Replacements in a minibinder against DPH5

The target is DPH5 from Onchocercidae, possibly a single domain of it: MTCSEAAKQLLEIADRIAKDRMEPAYMPSTECVALARIGWNDQKIVFCSLKALCDVDMGPPLHSLIIPGDLHPMELDFLKSFPAS

The starting binder is: GKFRFILIFLSGENPDEVSEEQLKNQEAYLNLLEEKAKKSKDKRKKLYLYFEFLLIAAVVIQYKNLGKKIKKKIIKKQEKIKKEVIKIYKELQ

Here is the predicted structure of the unmutated complex.
Amino acid sequence: MTCSEAAKQLLEIADRIAKDRMEPAYMPSTECVALARIGWNDQKIVFCSLKALCDVDMGPPLHSLIIPGDLHPMELDFLKSFPAS
Amino acid sequence: GKFRFILIFLSGENPDEVSEEQLKNQEAYLNLLEEKAKKSKDKRKKLYLYFEFLLIAAVVIQYKNLGKKIKKKIIKKQEKIKKEVIKIYKELQ
């Protein structure tokens, strides 16, 4: 399962929770970090919304997805160095 | 913030998908990030190397086939590095 497939599944779950009048832990605008091929020459890191991640191709495995909690301004600056495009 | 994460492993989430070679390589990469950060004279660059360490370590410690001793070692390094990050951040203010 790829990062984009996981983002789609997460957003389907969040939509179901919201329709059941519950508050989901994340929404389409929630920022996330996608990672691929950690430690290899072609390592890729992308910081974007879950909605945007649905259309991002991270390439070959191994894929990982992180949904961060509250970010300190310096942490946010670091993550912004990995745009989707 | 404190780099609190909801972590989801996608490809290779099953322990059988993460090879021992990948585990060894990723642990070596964490060590390299730590060593580069210690050697860096630029405080902003040092901070970003530590942030990358913390990000990658959050993934690595979730692998189900990671040995308990190695996992505890990485977690101990995360806690030490979190303290260093706070110290460096205060110095940049």

Structures and outcomes alike are computed here, so every verdict comes from a model of the complex and none from an experiment.

Mutant 1. The template is the best design so far, initially the starting binder. Its Y29, in helix 1, touches target G39 and hydrogen-bonds to target Q43, while I56, in helix 2, rests against target I38. What do Y29S and I56D do together? Prediction: The pair is strongly damaging, and the template stays. The model cannot place this mutant reliably. Shortening one side chain and putting a charge beside a hydrophobic residue could each be costly.

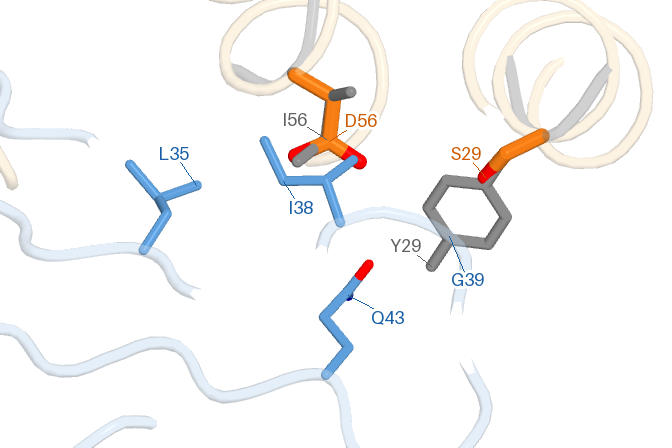
Y29S and I56D superposed on the template's pose near target L35, I38, G39 and Q43, with old side chains gray, new ones orange and target residues blue. These views use one predicted model apiece and draw its polar contacts as dashes; the discussion ignores those that don't recur across predictions.

Mutant 2. In binder helix 2, F51 lies against target M74, E75 and F78, and I56 meets target I38. How do F51H and I56V fare? Prediction: They are severely damaging and are dropped. Both new residues keep the same partners, so contacts alone do not explain the loss. A more polar ring or a shorter aliphatic chain may cover these surfaces less well.

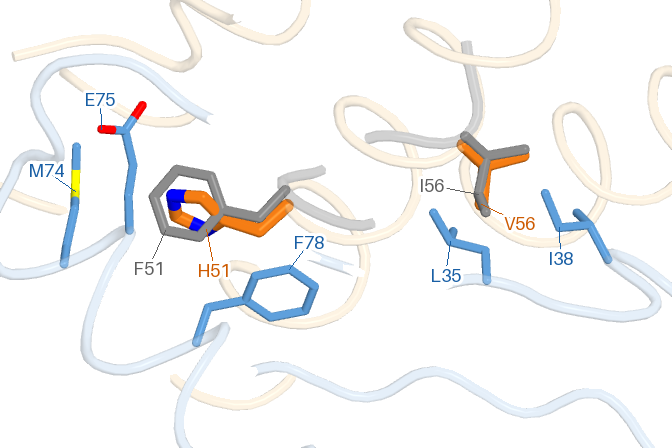
F51H and I56V with target L35, I38, M74, E75 and F78.

Mutant 3. Binder F5, in the opening loop, touches target I66 and P68, and F51 still faces target M74, E75 and F78. What follows from F5A with F51Y? Prediction: The mutant is tolerated, with no clear change, so the template stands. A5 only grazes target I66, while Y51 keeps all three partners. The ring at position 5 seems dispensable, unless tyrosine compensates for its loss.

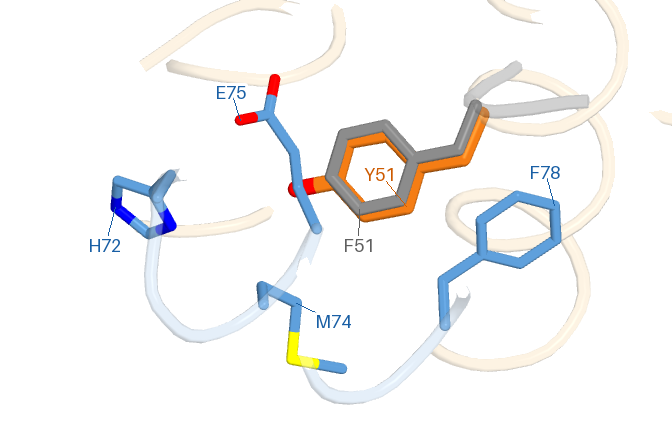
F51Y beside target H72, M74, E75 and F78.

Mutant 4. Binder I6, in the strand, makes a backbone hydrogen bond to target I67. S11, just past the strand, bonds to the backbones of target M1 and H63 and touches target L62 and H63. Y29 meets target G39 and Q43. What is the effect of I6L, S11L and Y29K? Prediction: The trio is advantageous and becomes the template. L6 keeps its bond and adds target P68 and G69, while K29 retains only target G39. L11 keeps the bond to target H63 and nestles among target M1, C3, A6, H63 and S64, much as binder L10 did at the start. This suggests that the strand has slid to seat the new leucine in a largely nonpolar site, though no single replacement can be credited.

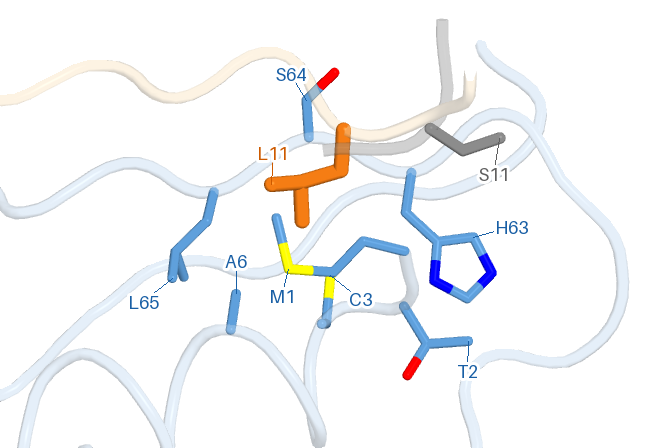
S11L among target M1, T2, C3, A6, H63, S64 and L65.

Mutant 5. Binder F9, in the strand, now touches target L10, L65 and I67 and pairs with the backbone of target L65. Y89, in helix 3, lies against target H72 and M74. What happens with F9I and Y89Q? Prediction: This pair is advantageous, and both replacements are carried forward. I9 keeps the backbone bond and target L10 and L65, and Q89 keeps both partners. No added contact explains the gain, although isoleucine's preference for strands might contribute.

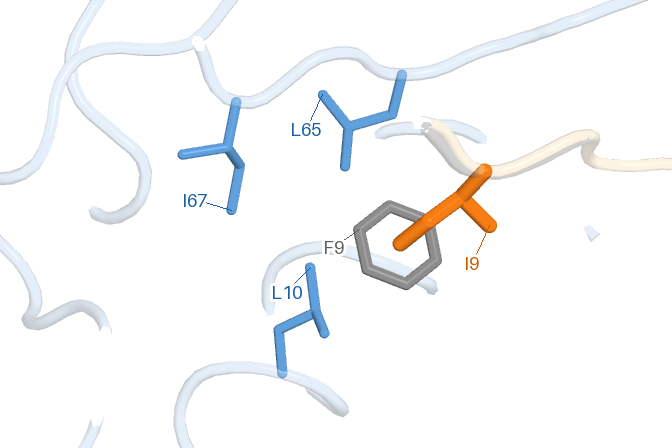
F9I next to target L10, L65 and I67.

Mutant 6. Binder loop residue R4 makes a backbone hydrogen bond to target G69, whereas E13, in the loop after the strand, has no lasting target contact. Do R4K and E13P matter? Prediction: Both are tolerated without real gain, and neither is kept. K4 preserves the bond, which does not involve its side chain. P13 reaches target P61 and binder G12 bonds to the backbone of target M1, apparently to little effect.

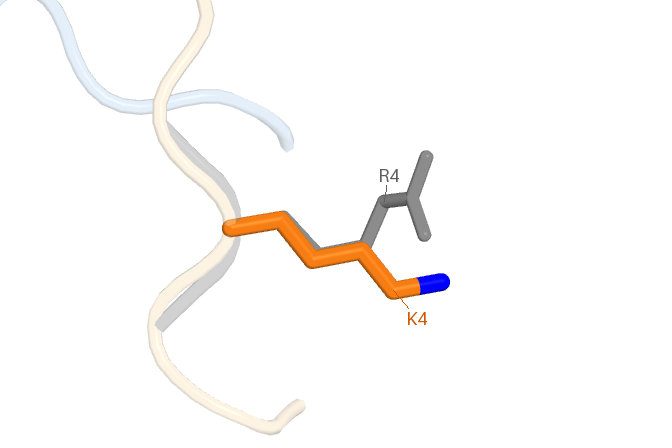
R4K, with no target residue near enough to be drawn.

Mutant 7. Binder L55, in helix 2, sits against target V33, L35, I45 and I66. The terminal Q93 only brushes target H72 and M74. How does the binder respond to L55N and Q93R? Prediction: The combination is highly damaging and is discarded. No dependable binding arrangement emerges. L55N is the likelier cause, since it puts an amide among hydrocarbon side chains that cannot satisfy its hydrogen bonds.

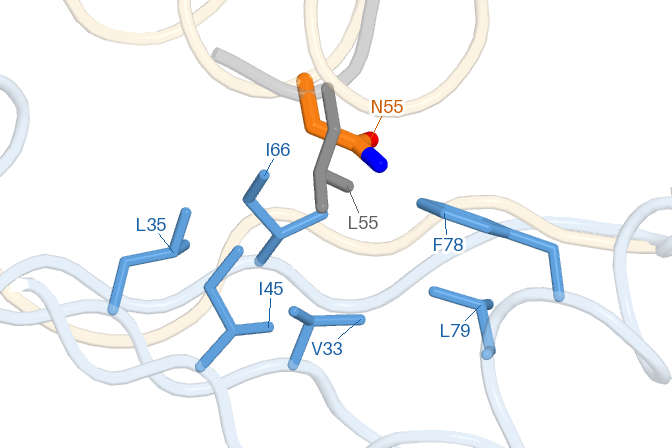
L55N superposed on the template's pose, amid target V33, L35, I45, I66, F78 and L79.

Mutant 8. Binder L6 bonds to the backbone of target I67 and touches target P68, while L47, in helix 2, contacts target M74. What comes of L6I and L47S? Prediction: The outcome is essentially unchanged, making this a tolerated mutant that is not adopted. I6 keeps the bond and touches target I67, P68 and G69. S47 scarcely reaches target M74, but binder R44 and Y48 now do, perhaps making up for it.

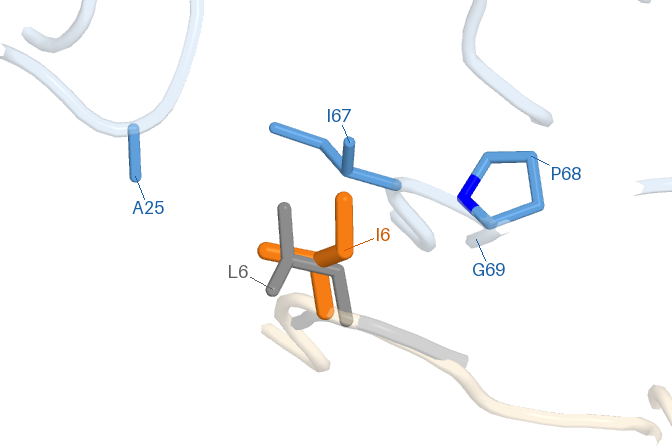
L6I near target A25, I67, P68 and G69.

Mutant 9. Binder K2, in the opening loop, skims target E75, and F51 lies against target M74, E75 and F78. What do K2P and F51Y bring? Prediction: Together they are advantageous and form the new template. P2 and Y51 have the same partners as their predecessors, while binder Q22 gains a hydrogen bond to target W40. Proline may stiffen the loop, or tyrosine may suit a partly polar site. F51Y brought no clear gain alongside F5A, so the credit remains uncertain.

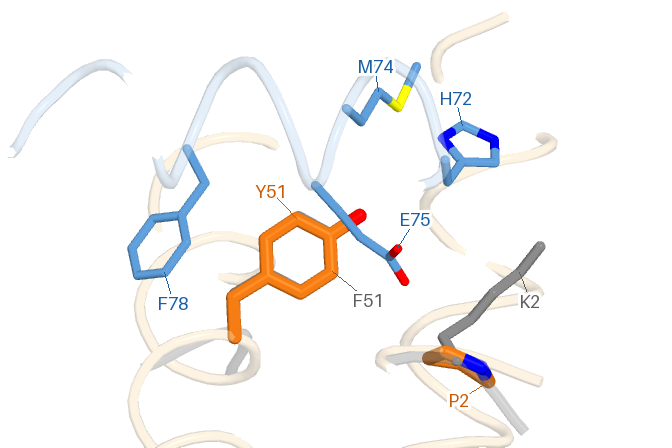
F51Y and K2P with target H72, M74, E75 and F78.

Mutant 10. Binder Q26, in helix 1, leans on target I38, and Q78, in helix 3, makes no consistent target contact. Where do Q26M and Q78S lead? Prediction: They are tolerated, and the template is unchanged. M26 still meets target I38 and S78 stays off the interface. A more hydrophobic residue at position 26 seems to add little.

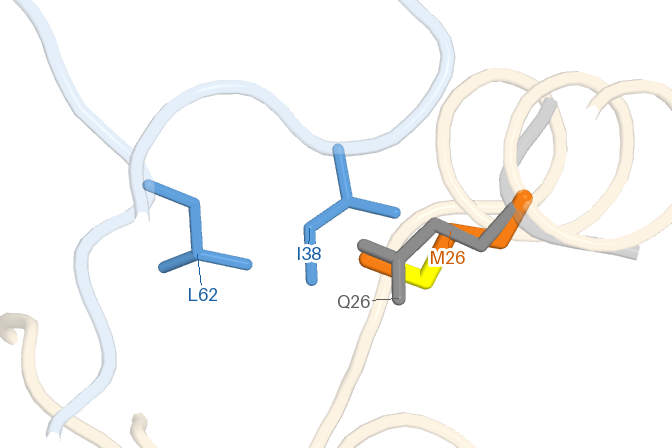
Q26M beside target I38 and L62.

Mutant 11. Binder F5 touches target I66 and P68. Q22, in helix 1, hydrogen-bonds to target W40 and touches target L62, and L47 meets target M74. What about F5L, Q22F and L47E? Prediction: The three are strongly damaging as a set and are rejected. Each keeps its neighbours, but F22 cannot make the hydrogen bond, and binder E21 loses target W40. That bond has come and gone harmlessly before, so the bulky ring, or the new charge beside target M74, may matter more.

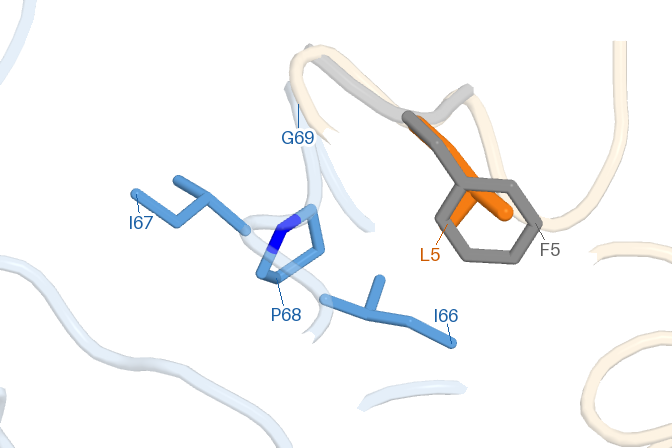
F5L near target I66, I67, P68 and G69.

Mutant 12. Binder R4 bonds to the backbone of target G69, and F5 rests on target I66 and P68. How do R4Q and F5H compare with the template? Prediction: They are tolerated, performing about equally, and are not retained. Q4 only grazes target G69 and D70, H5 takes over the backbone bond, and binder L6 loses its bond to target I67. This end of the strand appears able to rearrange at little cost.

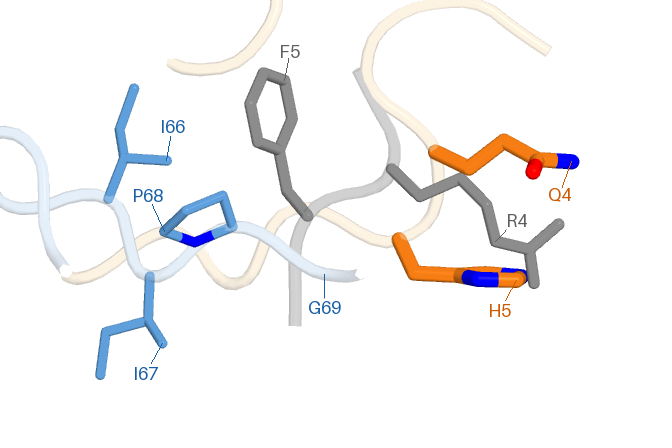
F5H and R4Q alongside target I66, I67, P68 and G69.

Mutant 13. Binder F5 contacts target I66 and P68, V59 in helix 2 contacts target I38, S64 and I66, and loop residue Y63 lightly touches target L62 and S64. What results from F5I, V59F and Y63E? Prediction: This mutant is damaging, so the template holds. I5 keeps only target I66, F59 trades target I66 for L35, and E63 loses contact. Binder E21 and K29 also part from target W40 and G39. A ring at position 59 may be too large and displace helix 1, though it is not tested alone.

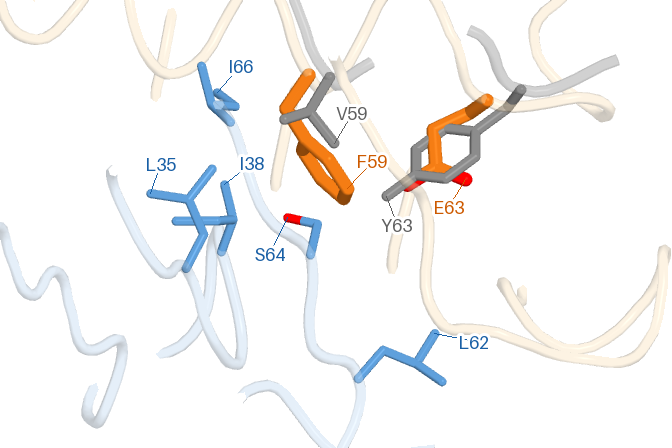
V59F and Y63E with target L35, I38, L62, S64 and I66.

Mutant 14. With binder F5 on target I66 and P68, and Q26 on target I38, what do F5V and Q26A do? Prediction: Shrinking both is tolerated but offers no improvement to keep. V5 touches only target I66, and A26 just brushes target I38 and G39. Neither large side chain seems essential.

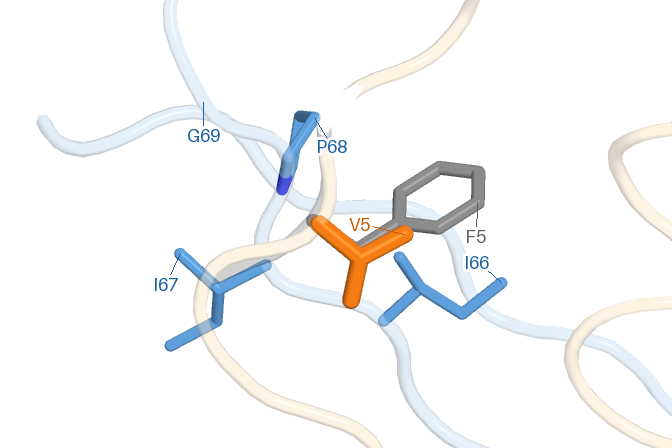
F5V by target I66, I67, P68 and G69.

Mutant 15. Binder Y48, in helix 2, lies against target F78, and Q89 touches target H72 and M74. What is expected of Y48F and Q89R? Prediction: The pair is tolerated, leaving the template in place. F48 contacts target D77 and F78, and R89 adds a salt bridge to target E75, while binder Q22 and Q93 lose hydrogen bonds. These losses may offset the bridge, or water may compete with it.

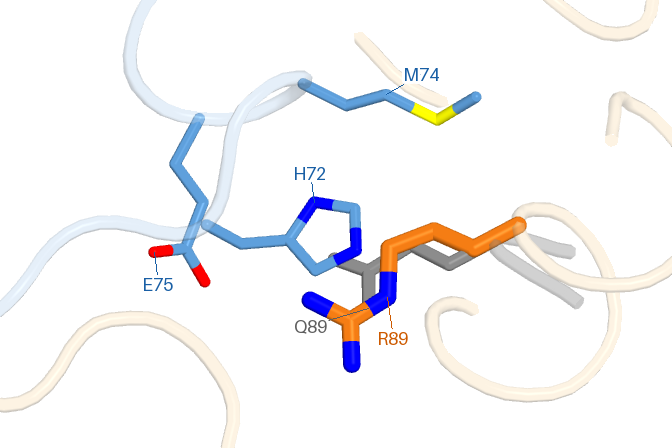
Q89R near target H72, M74 and E75.

Mutant 16. In the binder strand, L6 touches target I67, P68 and G69, and I9 touches target L10 and L65. Their backbones bond to target I67 and L65, respectively. Does swapping the isomers, L6I and I9L, make a difference? Prediction: The swap is tolerated, neutral and not taken forward. All these contacts survive, suggesting that nonpolar bulk matters more than branching here.

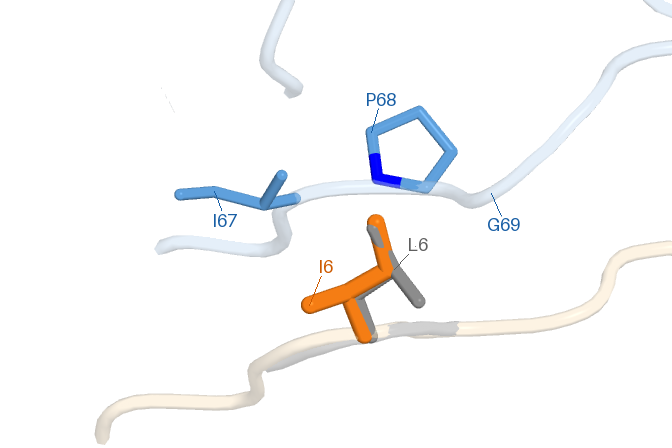
L6I against target I67, P68 and G69.

Mutant 17. Binder F5 meets target I66 and P68, while I9 lies against target L10 and L65 and bonds to the latter's backbone. How do F5Y and I9D turn out? Prediction: They are damaging and are set aside. Y5 retains only target I66. D9 keeps the backbone bond but loses both side-chain contacts. Since position 5 has accepted varied residues, a charge facing two leucines is the more probable cause.

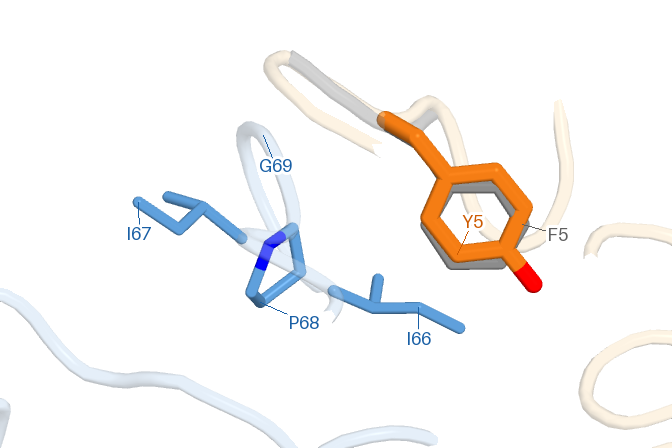
F5Y close to target I66, I67, P68 and G69.

Mutant 18. Binder E21 and N25, in helix 1, both touch target W40, and Y51 covers target M74, E75 and F78. What do E21W, N25W and Y51R do? Prediction: The result is severely damaging, and the template remains. Both tryptophans touch target W40, and W25 bonds to the backbone of target G39. R51 loses target M74, and binder F3 and L6 also shed contacts. Arginine may be too polar for this site, or the two large rings may disturb the fit.

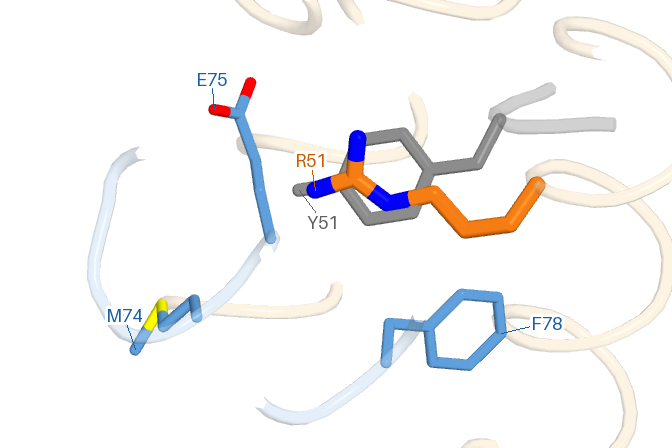
Y51R with target M74, E75 and F78.

Mutant 19. Binder N25 touches target W40, and Y51 touches target M74, E75 and F78. What is the effect of N25K and Y51L? Prediction: These replacements are tolerated, with no gain, and are not adopted. K25 reaches target G39 and W40. L51 loses target M74 just as R51 did, so that loss alone is unlikely to explain the previous result. Position 51 seems to depend more on hydrophobic character than on a ring.

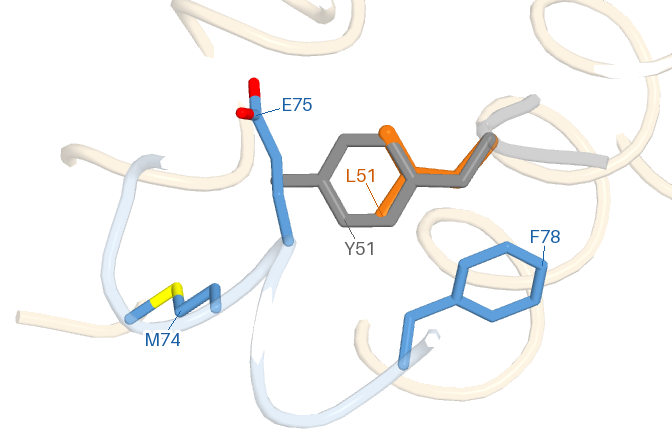
Y51L beside target M74, E75 and F78.

The best design overall is mutant 9, which carries K2P, I6L, F9I, S11L, Y29K, F51Y and Y89Q. Its interface is modelled with confidence, and it is predicted to be far better than the start: GPFRFLLIILLGENPDEVSEEQLKNQEAKLNLLEEKAKKSKDKRKKLYLYYEFLLIAAVVIQYKNLGKKIKKKIIKKQEKIKKEVIKIQKELQ

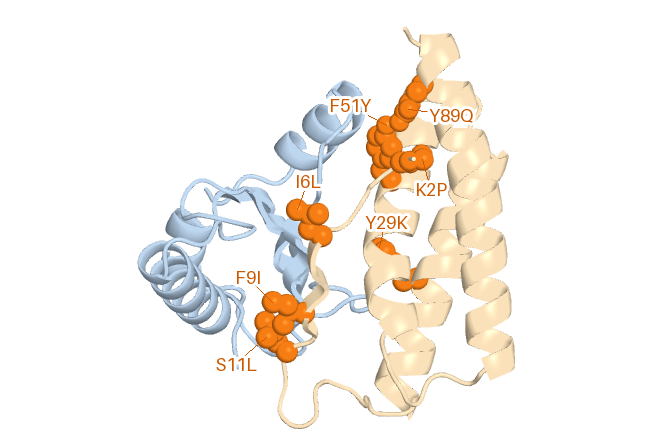
The whole final complex, with the target pale blue, the binder pale orange and side chains that differ from the start as orange spheres.

For this target, the predictions favor a binder strand that pairs with the backbone of target H63, L65 and I67. They favor leucine or isoleucine at binder positions 6 and 9, and leucine at 11, facing target M1, C3 and A6. Helix 2 supplies a second, hydrophobic surface: tyrosine, phenylalanine or leucine at 51 near target F78, leucine at 55, isoleucine at 56 against target I38, and a compact valine at 59. Binder positions 4, 5, 26 and 89 appear permissive, and extra contacts there bring no clear benefit.

The predictions argue against polar or charged side chains at binder positions 9, 55 and 56, histidine or arginine at 51, glutamate at 47, and bulky rings at 59 or at 21, 22 and 25 around target W40. Each of these was tried with other replacements, so the warnings are inferences, and real binding remains untested.